# Mutations in a minibinder against single-stranded DNA-binding protein

The target is single-stranded DNA-binding protein, with the sequence: MTQQNKTHYRKVFDSPYLSAADIVEPVVLTIRCVQVEADKTKKTKDSMNTAYFAEREIRAGEPLKPMILNATNSKMVAKITGSPFLEDWNGVQVEIYVDHNVRFGRETVEGLRIRPAAVRPPKRELTPSNQVMWQRAIDAYKRDGSLEQVEAHVHISEENRQALIRQATQS

The starting minibinder has the sequence: SNRLGLTEAELRRILEAESFRELKRLMVEFRSRRGASEELAASYADMDYGEVQEMRRVVRRALAEMQ

Predicted structure:
Amino acid sequence: MTQQNKTHYRKVFDSPYLSAADIVEPVVLTIRCVQVEADKTKKTKDSMNTAYFAEREIRAGEPLKPMILNATNSKMVAKITGSPFLEDWNGVQVEIYVDHNVRFGRETVEGLRIRPAAVRPPKRELTPSNQVMWQRAIDAYKRDGSLEQVEAHVHISEENRQALIRQATQS
Amino acid sequence: SNRLGLTEAELRRILEAESFRELKRLMVEFRSRRGASEELAASYADMDYGEVQEMRRVVRRALAEMQ
Repeated sequence: MTQQNKTHYRKVFDSPYLSAADIVEPVVLTIRCVQVEADKTKKTKDSMNTAYFAEREIRAGEPLKPMILNATNSKMVAKITGSPFLEDWNGVQVEIYVDHNVRFGRETVEGLRIRPAAVRPPKRELTPSNQVMWQRAIDAYKRDGSLEQVEAHVHISEENRQALIRQATQS
Repeated sequence: SNRLGLTEAELRRILEAESFRELKRLMVEFRSRRGASEELAASYADMDYGEVQEMRRVVRRALAEMQ
């Protein structure tokens, strides 16, 4: 549903680029591409690395603006991706957050920073050596007829999967 | 003097910068003349777009306080 947004009196001073003022809490965004572009806010020929995101809105009804990457944030994306080349960054998820304590001598300001997106930990492997979890998996199989709920939380090798099913179905 | 330790003329030059890159260059130059460490100078050189806009606010406030 598209509601008419209220216009904040500072809208005329709004920037075409994402800034700390746009971010209320950390957000995971997907880099669609990074382009070398002239600064849209000035009539200069300075080129900037500008990240465009796959997501269309930062919040309901508010468009997501591109982000100019400084060296600090560019280094972080390179670390996340393992590549210093902008073309290799397409499709990568990152978490954007506000650092409220960027220091410049006795002054502090807020700035955008990039960190790895929160990833789910790798699923632990279920083996017979974990007798408690192994028995719980057997019980789940007997109840459900499948290991679907078990495999939502753990990885099980095909070998162990077959062993578990054989044990659960003792004939 | 002010929290940035810059003259009125230096502060005005920063606000008149044609680009955010030029603003960063001026901050580096003026603060280095006043003994900013290499680390602090590098931080000015690496201000992101939003940090530059916040720094403009700091500079405007410093100028207003000198009036």

All structures and binding effects are computational predictions, not experimental measurements.

## p.Glu51Asp

Predicted affinity following p.Glu51Asp turns out much lower. In the parent sequence, Glu51 of binder helix 4 lies against target Val102, Val109 and Gly111 and forms a salt bridge with Arg113. The candidate cannot be placed confidently on the target. Aspartate keeps the charge but is one methylene shorter, so reach probably matters.

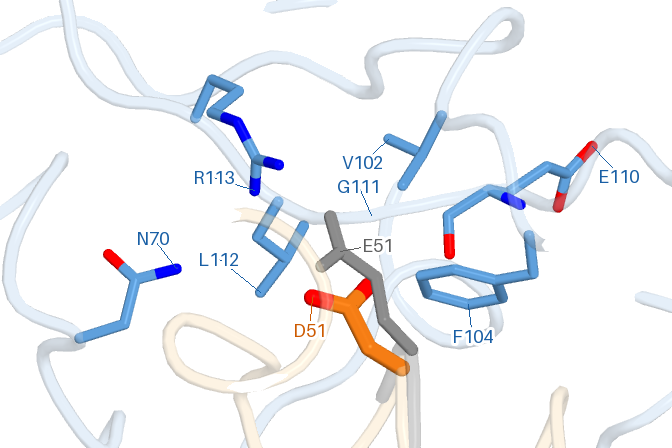
The p.Glu51Asp site, with the old side chain gray, the new one orange and target residues, including Val102 and Arg113, blue. In every panel, a dashed line is a polar contact in that particular model; some don't hold up in repeat predictions, and the text doesn't count them.

## p.Tyr49Arg

The p.Tyr49Arg candidate's computed affinity decreases. Binder Tyr49, in helix 4, hydrogen-bonds to target Ser15 and rests against Tyr17, Thr41 and Ile68. Arginine yields no reliable binding arrangement, perhaps because a flexible, charged chain substitutes poorly for an aromatic ring.

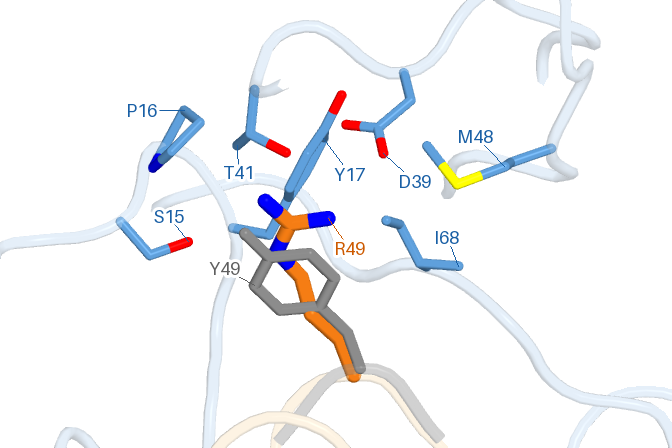
The p.Tyr49Arg candidate overlaid on the parent pose, with target Ser15, Tyr17 and Ile68.

## p.Tyr44Glu

With p.Tyr44Glu, affinity is expected to decrease. Tyr44 in binder helix 3 contacts target Phe104, whereas the candidate's placement is uncertain. Losing tyrosine and introducing a charge beside a nonpolar ring may both contribute.

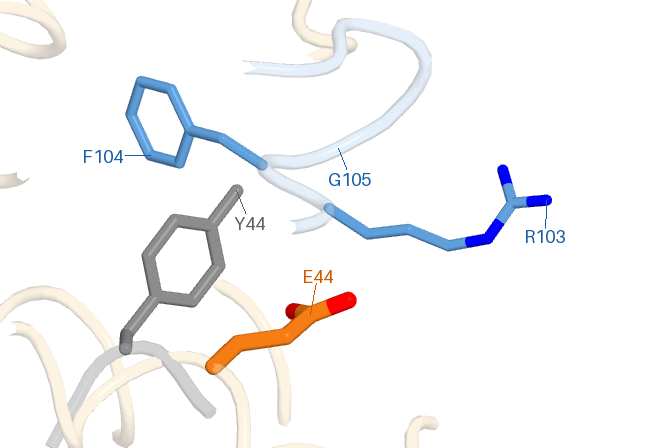
The p.Tyr44Glu site with target Arg103, Phe104 and Gly105.

## p.Gly50Ser

The binder carrying p.Gly50Ser outperforms the parent sequence in predicted binding. Gly50 in helix 4 only grazes target Ser19 and Glu110, while serine hydrogen-bonds to the backbone of target Ala20, plausibly adding an anchor. Elsewhere, binder Arg3 gains a salt bridge with target Glu107, and binder Leu40 loses contact with target Gly105. The mutation is carried forward.

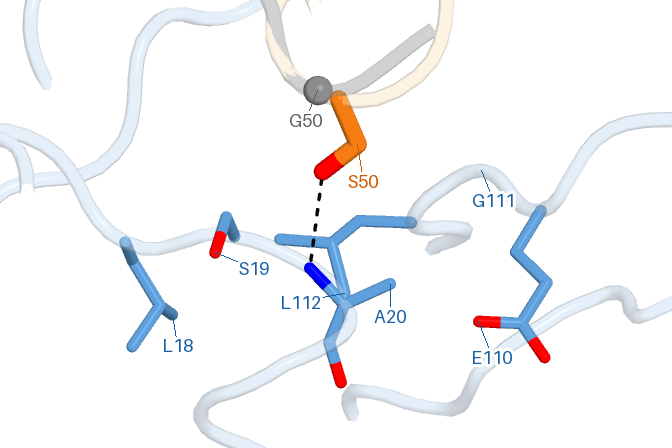
The p.Gly50Ser site with target Ser19, Ala20 and Glu110.

## p.Asp46Leu

For p.Asp46Leu, predicted affinity is sharply down. Binder Asp46, in helix 3, sits against target Asn70 and Ala71. It hydrogen-bonds to Asn70 through its own backbone, and also to the backbones of Ala71 and Thr72 and the Thr72 side chain. Such helix starts generally welcome a carboxylate. Leucine's side chain cannot accept hydrogen bonds, which may explain why no dependable complex emerges.

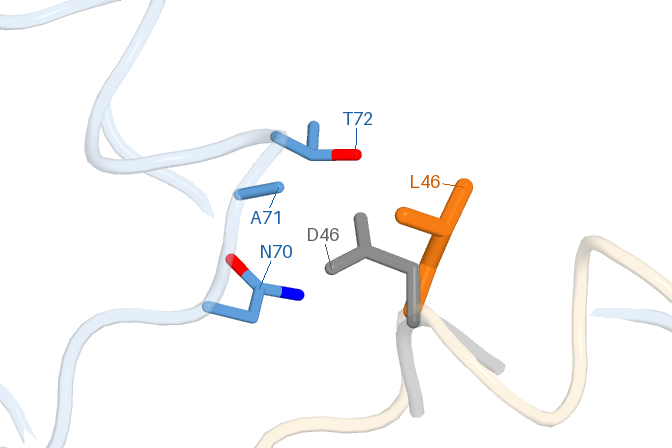
The p.Asp46Leu candidate overlaid on the parent pose, with target Asn70, Ala71 and Thr72.

## p.Ser50Trp

When p.Ser50Trp is introduced into the parent sequence, modelled binding is greatly weakened. The binder loses the hydroxyl that bonds to target Ala20, and its position becomes uncertain. Since glycine and serine both fit here, the bulky indole probably lacks room.

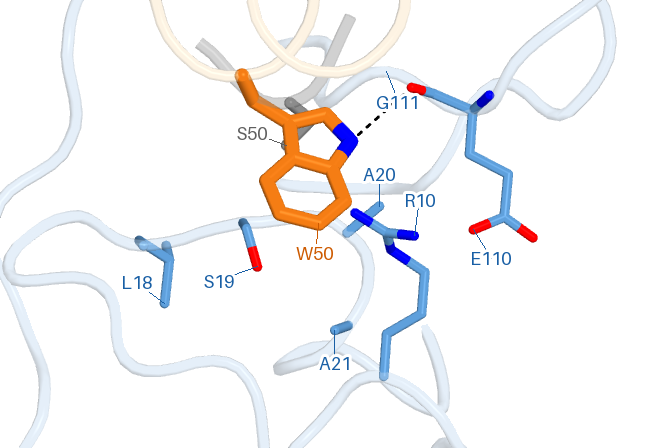
The p.Ser50Trp site with target Leu18, Ser19, Ala20 and Glu110.

## p.Phe20Tyr

Computed affinity following p.Phe20Tyr turns out lower. Either ring in binder helix 2 contacts target Met48 and Ile68, but the interface shifts elsewhere. Target Phe104 exchanges binder Leu40, Ser43 and Met47 for Leu4 and Met27, while binder Arg3 gains a backbone hydrogen bond with target Arg106. The added hydroxyl may suit the nonpolar patch poorly and alter how the binder sits.

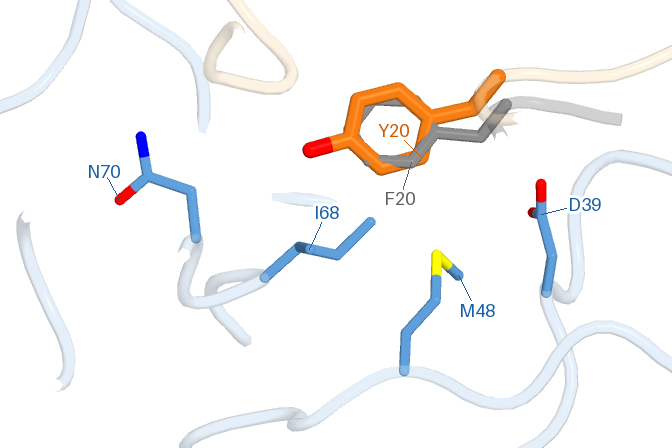
The p.Phe20Tyr site with target Met48 and Ile68.

## p.Tyr44Phe

The p.Tyr44Phe candidate's predicted affinity decreases steeply. It keeps the ring that meets target Phe104, yet has no trustworthy placement. Both replacements of binder Tyr44 remove the phenolic hydroxyl, suggesting that this group matters, although the interface contacts do not explain why.

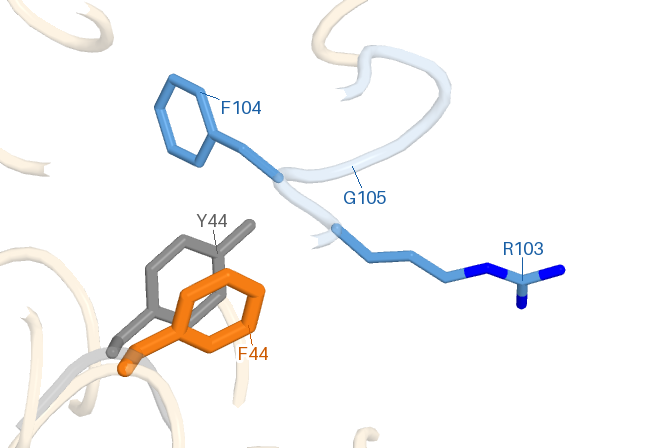
The p.Tyr44Phe site with target Arg103, Phe104 and Gly105.

## p.Leu4Tyr

With p.Leu4Tyr, affinity is expected to fall substantially. Leu4, in the binder's N-terminal loop, only brushes target Glu107, and the candidate's binding mode is unresolved. So marginal a contact does not account for the loss; the larger ring might disturb the binder's own packing.

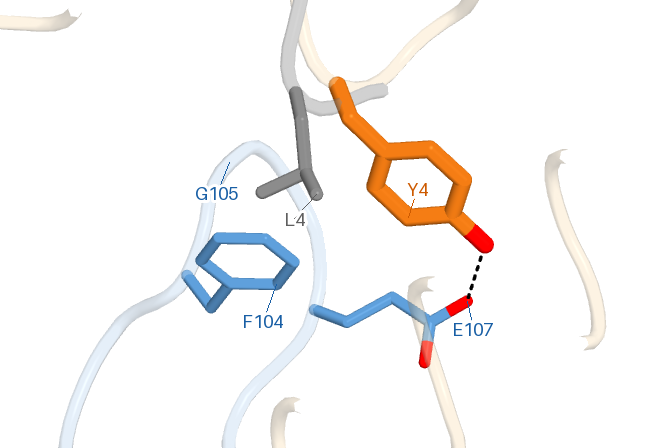
The p.Leu4Tyr site with target Phe104, Gly105 and Glu107.

## p.Glu51Arg

The binder carrying p.Glu51Arg falls far short of the parent sequence in predicted binding. Binder Glu51 pairs with target Arg113 and, in this parent, contacts Phe104 alongside Val102, Val109 and Gly111. Arginine gives no convincing complex and would probably repel Arg113. Together with the aspartate result, this suggests that both charge and length matter.

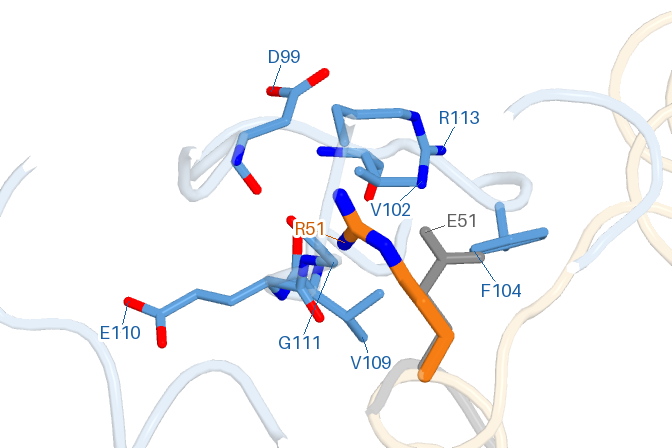
The p.Glu51Arg candidate overlaid on the parent pose, with target Val102, Phe104 and Arg113.

## p.Val58Arg

For p.Val58Arg, computed affinity is down. Val58 in binder helix 4 rests against target Glu107. Arginine keeps that contact, adding a salt bridge to Glu107 and a hydrogen bond to the target Thr108 backbone. These gains leave the decline unexplained, though desolvating and ordering a long, charged side chain may cost more than they return.

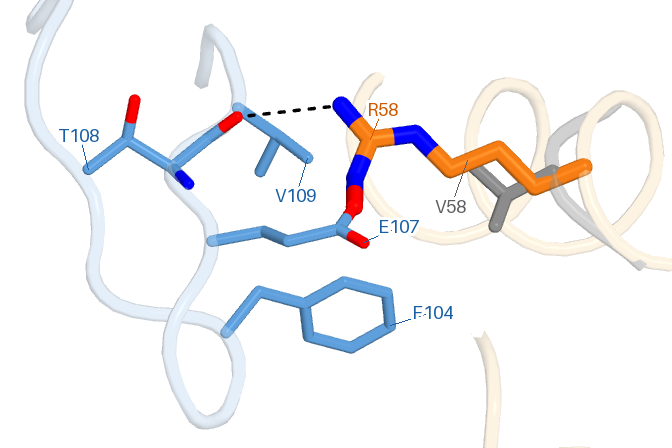
The p.Val58Arg site with target Glu107 and Thr108.

## p.Asp46Tyr

When p.Asp46Tyr enters the parent sequence, predicted binding is severely weakened. Binder Asp46 engages target Asn70, Ala71 and Thr72, whereas the tyrosine candidate cannot be positioned reliably. As with leucine, the likely cause is loss of a compact carboxylate, which a hydroxyl on a large ring cannot reproduce.

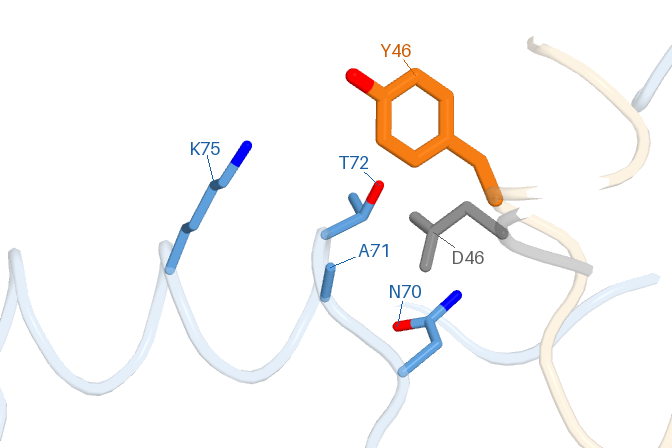
The p.Asp46Tyr candidate overlaid on the parent pose, with target Asn70, Ala71 and Thr72.

## p.Ser43Ala

Predicted affinity following p.Ser43Ala turns out higher. Both residues, in binder helix 3, lie against target Phe104, so no new contact explains the gain. Alanine is less polar and favors helices more strongly, and either property could help beside this ring. The mutation joins p.Gly50Ser in the parent sequence.

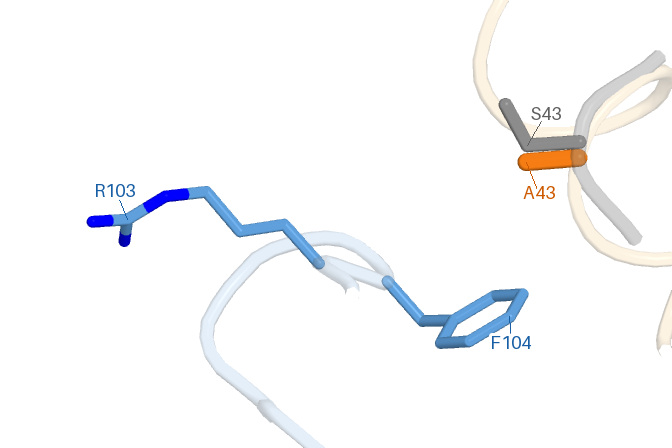
The p.Ser43Ala site with target Arg103 and Phe104.

## p.Met55Gln

The p.Met55Gln candidate's modelled affinity decreases greatly. Met55 in binder helix 4 presses against target Phe104, while glutamine only skims Phe104 and Val109. The side chains are similar in length, so the loss probably reflects a polar amide replacing a thioether well suited to aromatic packing.

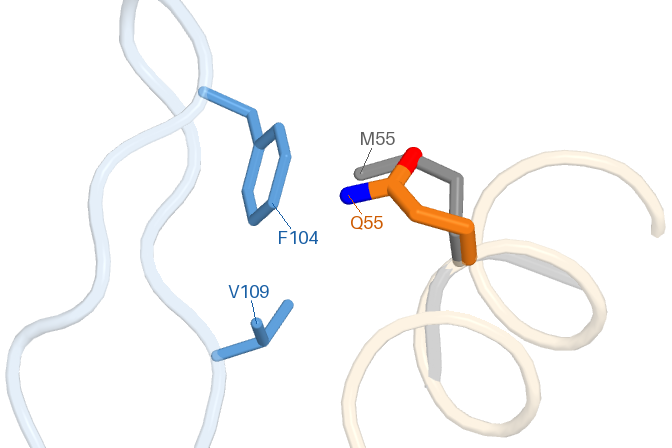
The p.Met55Gln site with target Phe104 and Val109.

## p.Leu40Ala

With p.Leu40Ala, affinity is expected to decrease. Leu40 in binder helix 3 reaches target Phe104, but alanine makes no persistent target contact, and binder Ala43 also loses the ring. New contacts of binder Leu4 with target Glu107 and binder Glu51 with target Phe104 apparently fail to compensate for the thinner hydrophobic cover.

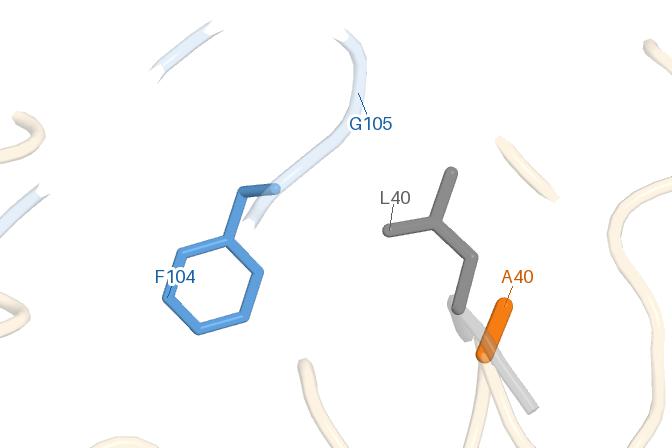
The p.Leu40Ala site with target Phe104 and Gly105.

## p.Glu54Gly

The binder carrying p.Glu54Gly surpasses the parent sequence in predicted binding. Glu54 in helix 4 leans on target Val109, which glycine scarcely reaches. Binder Glu51 gains a backbone-to-backbone hydrogen bond with target Glu110, while binder Ser19 loses its contact with target Thr44 and its hydrogen bond to target Asp46. Although glycine usually destabilizes helices, removing the side chain may let the backbones approach more closely. The mutation is retained.

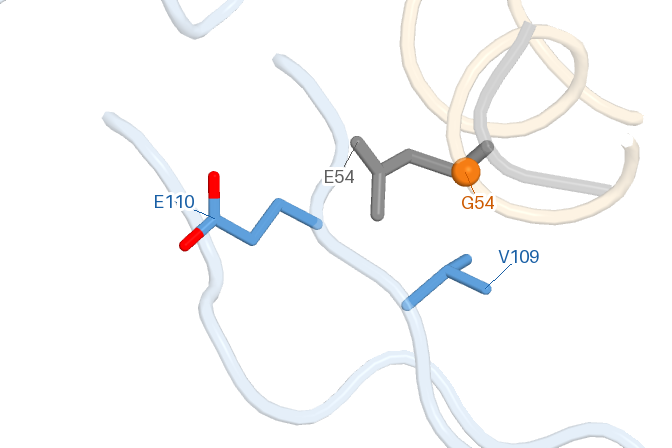
The p.Glu54Gly site with target Val109 and Glu110.

## p.Ser43Ala, p.Gly50Ser and p.Glu54Gly together

The best candidate overall combines these three mutations in the sequence: SNRLGLTEAELRRILEAESFRELKRLMVEFRSRRGASEELAAAYADMDYSEVQGMRRVVRRALAEMQ

It is predicted to bind far better than the starting minibinder, and its interface is modelled with confidence.

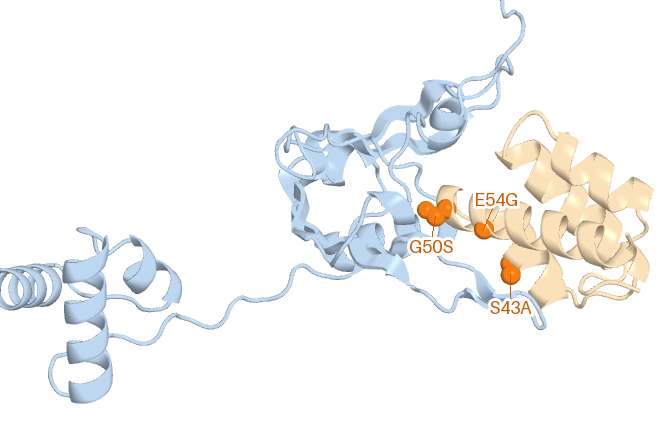
The final complex, with the target pale blue, the binder pale orange and side chains that differ from the start as orange spheres.

The predictions favor a binder that surrounds target Phe104 with largely nonpolar side chains, here Leu40, Ala43, Tyr44, Met47 and Met55. Two acidic anchors accompany this cluster: binder Asp46 at target Asn70 to Thr72, and binder Glu51 at target Arg113. Binder Phe20 and Tyr49 supply aromatic packing around target Ile68. Binder Arg3 and Asp48 form salt bridges with target Glu107 and Arg113, respectively, although, like Met47, they are not tested by mutation.

Small residues are favored at three binder positions: alanine at 43, a hydrogen-bonding serine at 50 and glycine at 54. The predictions argue against replacing Asp46 or Tyr49, shortening Leu40 or Glu51, placing arginine at 51 or 58, making position 55 polar, and adding bulk at 4 or 50. Even the aromatic residues are not interchangeable, with phenylalanine preferred at binder position 20 and tyrosine at 44.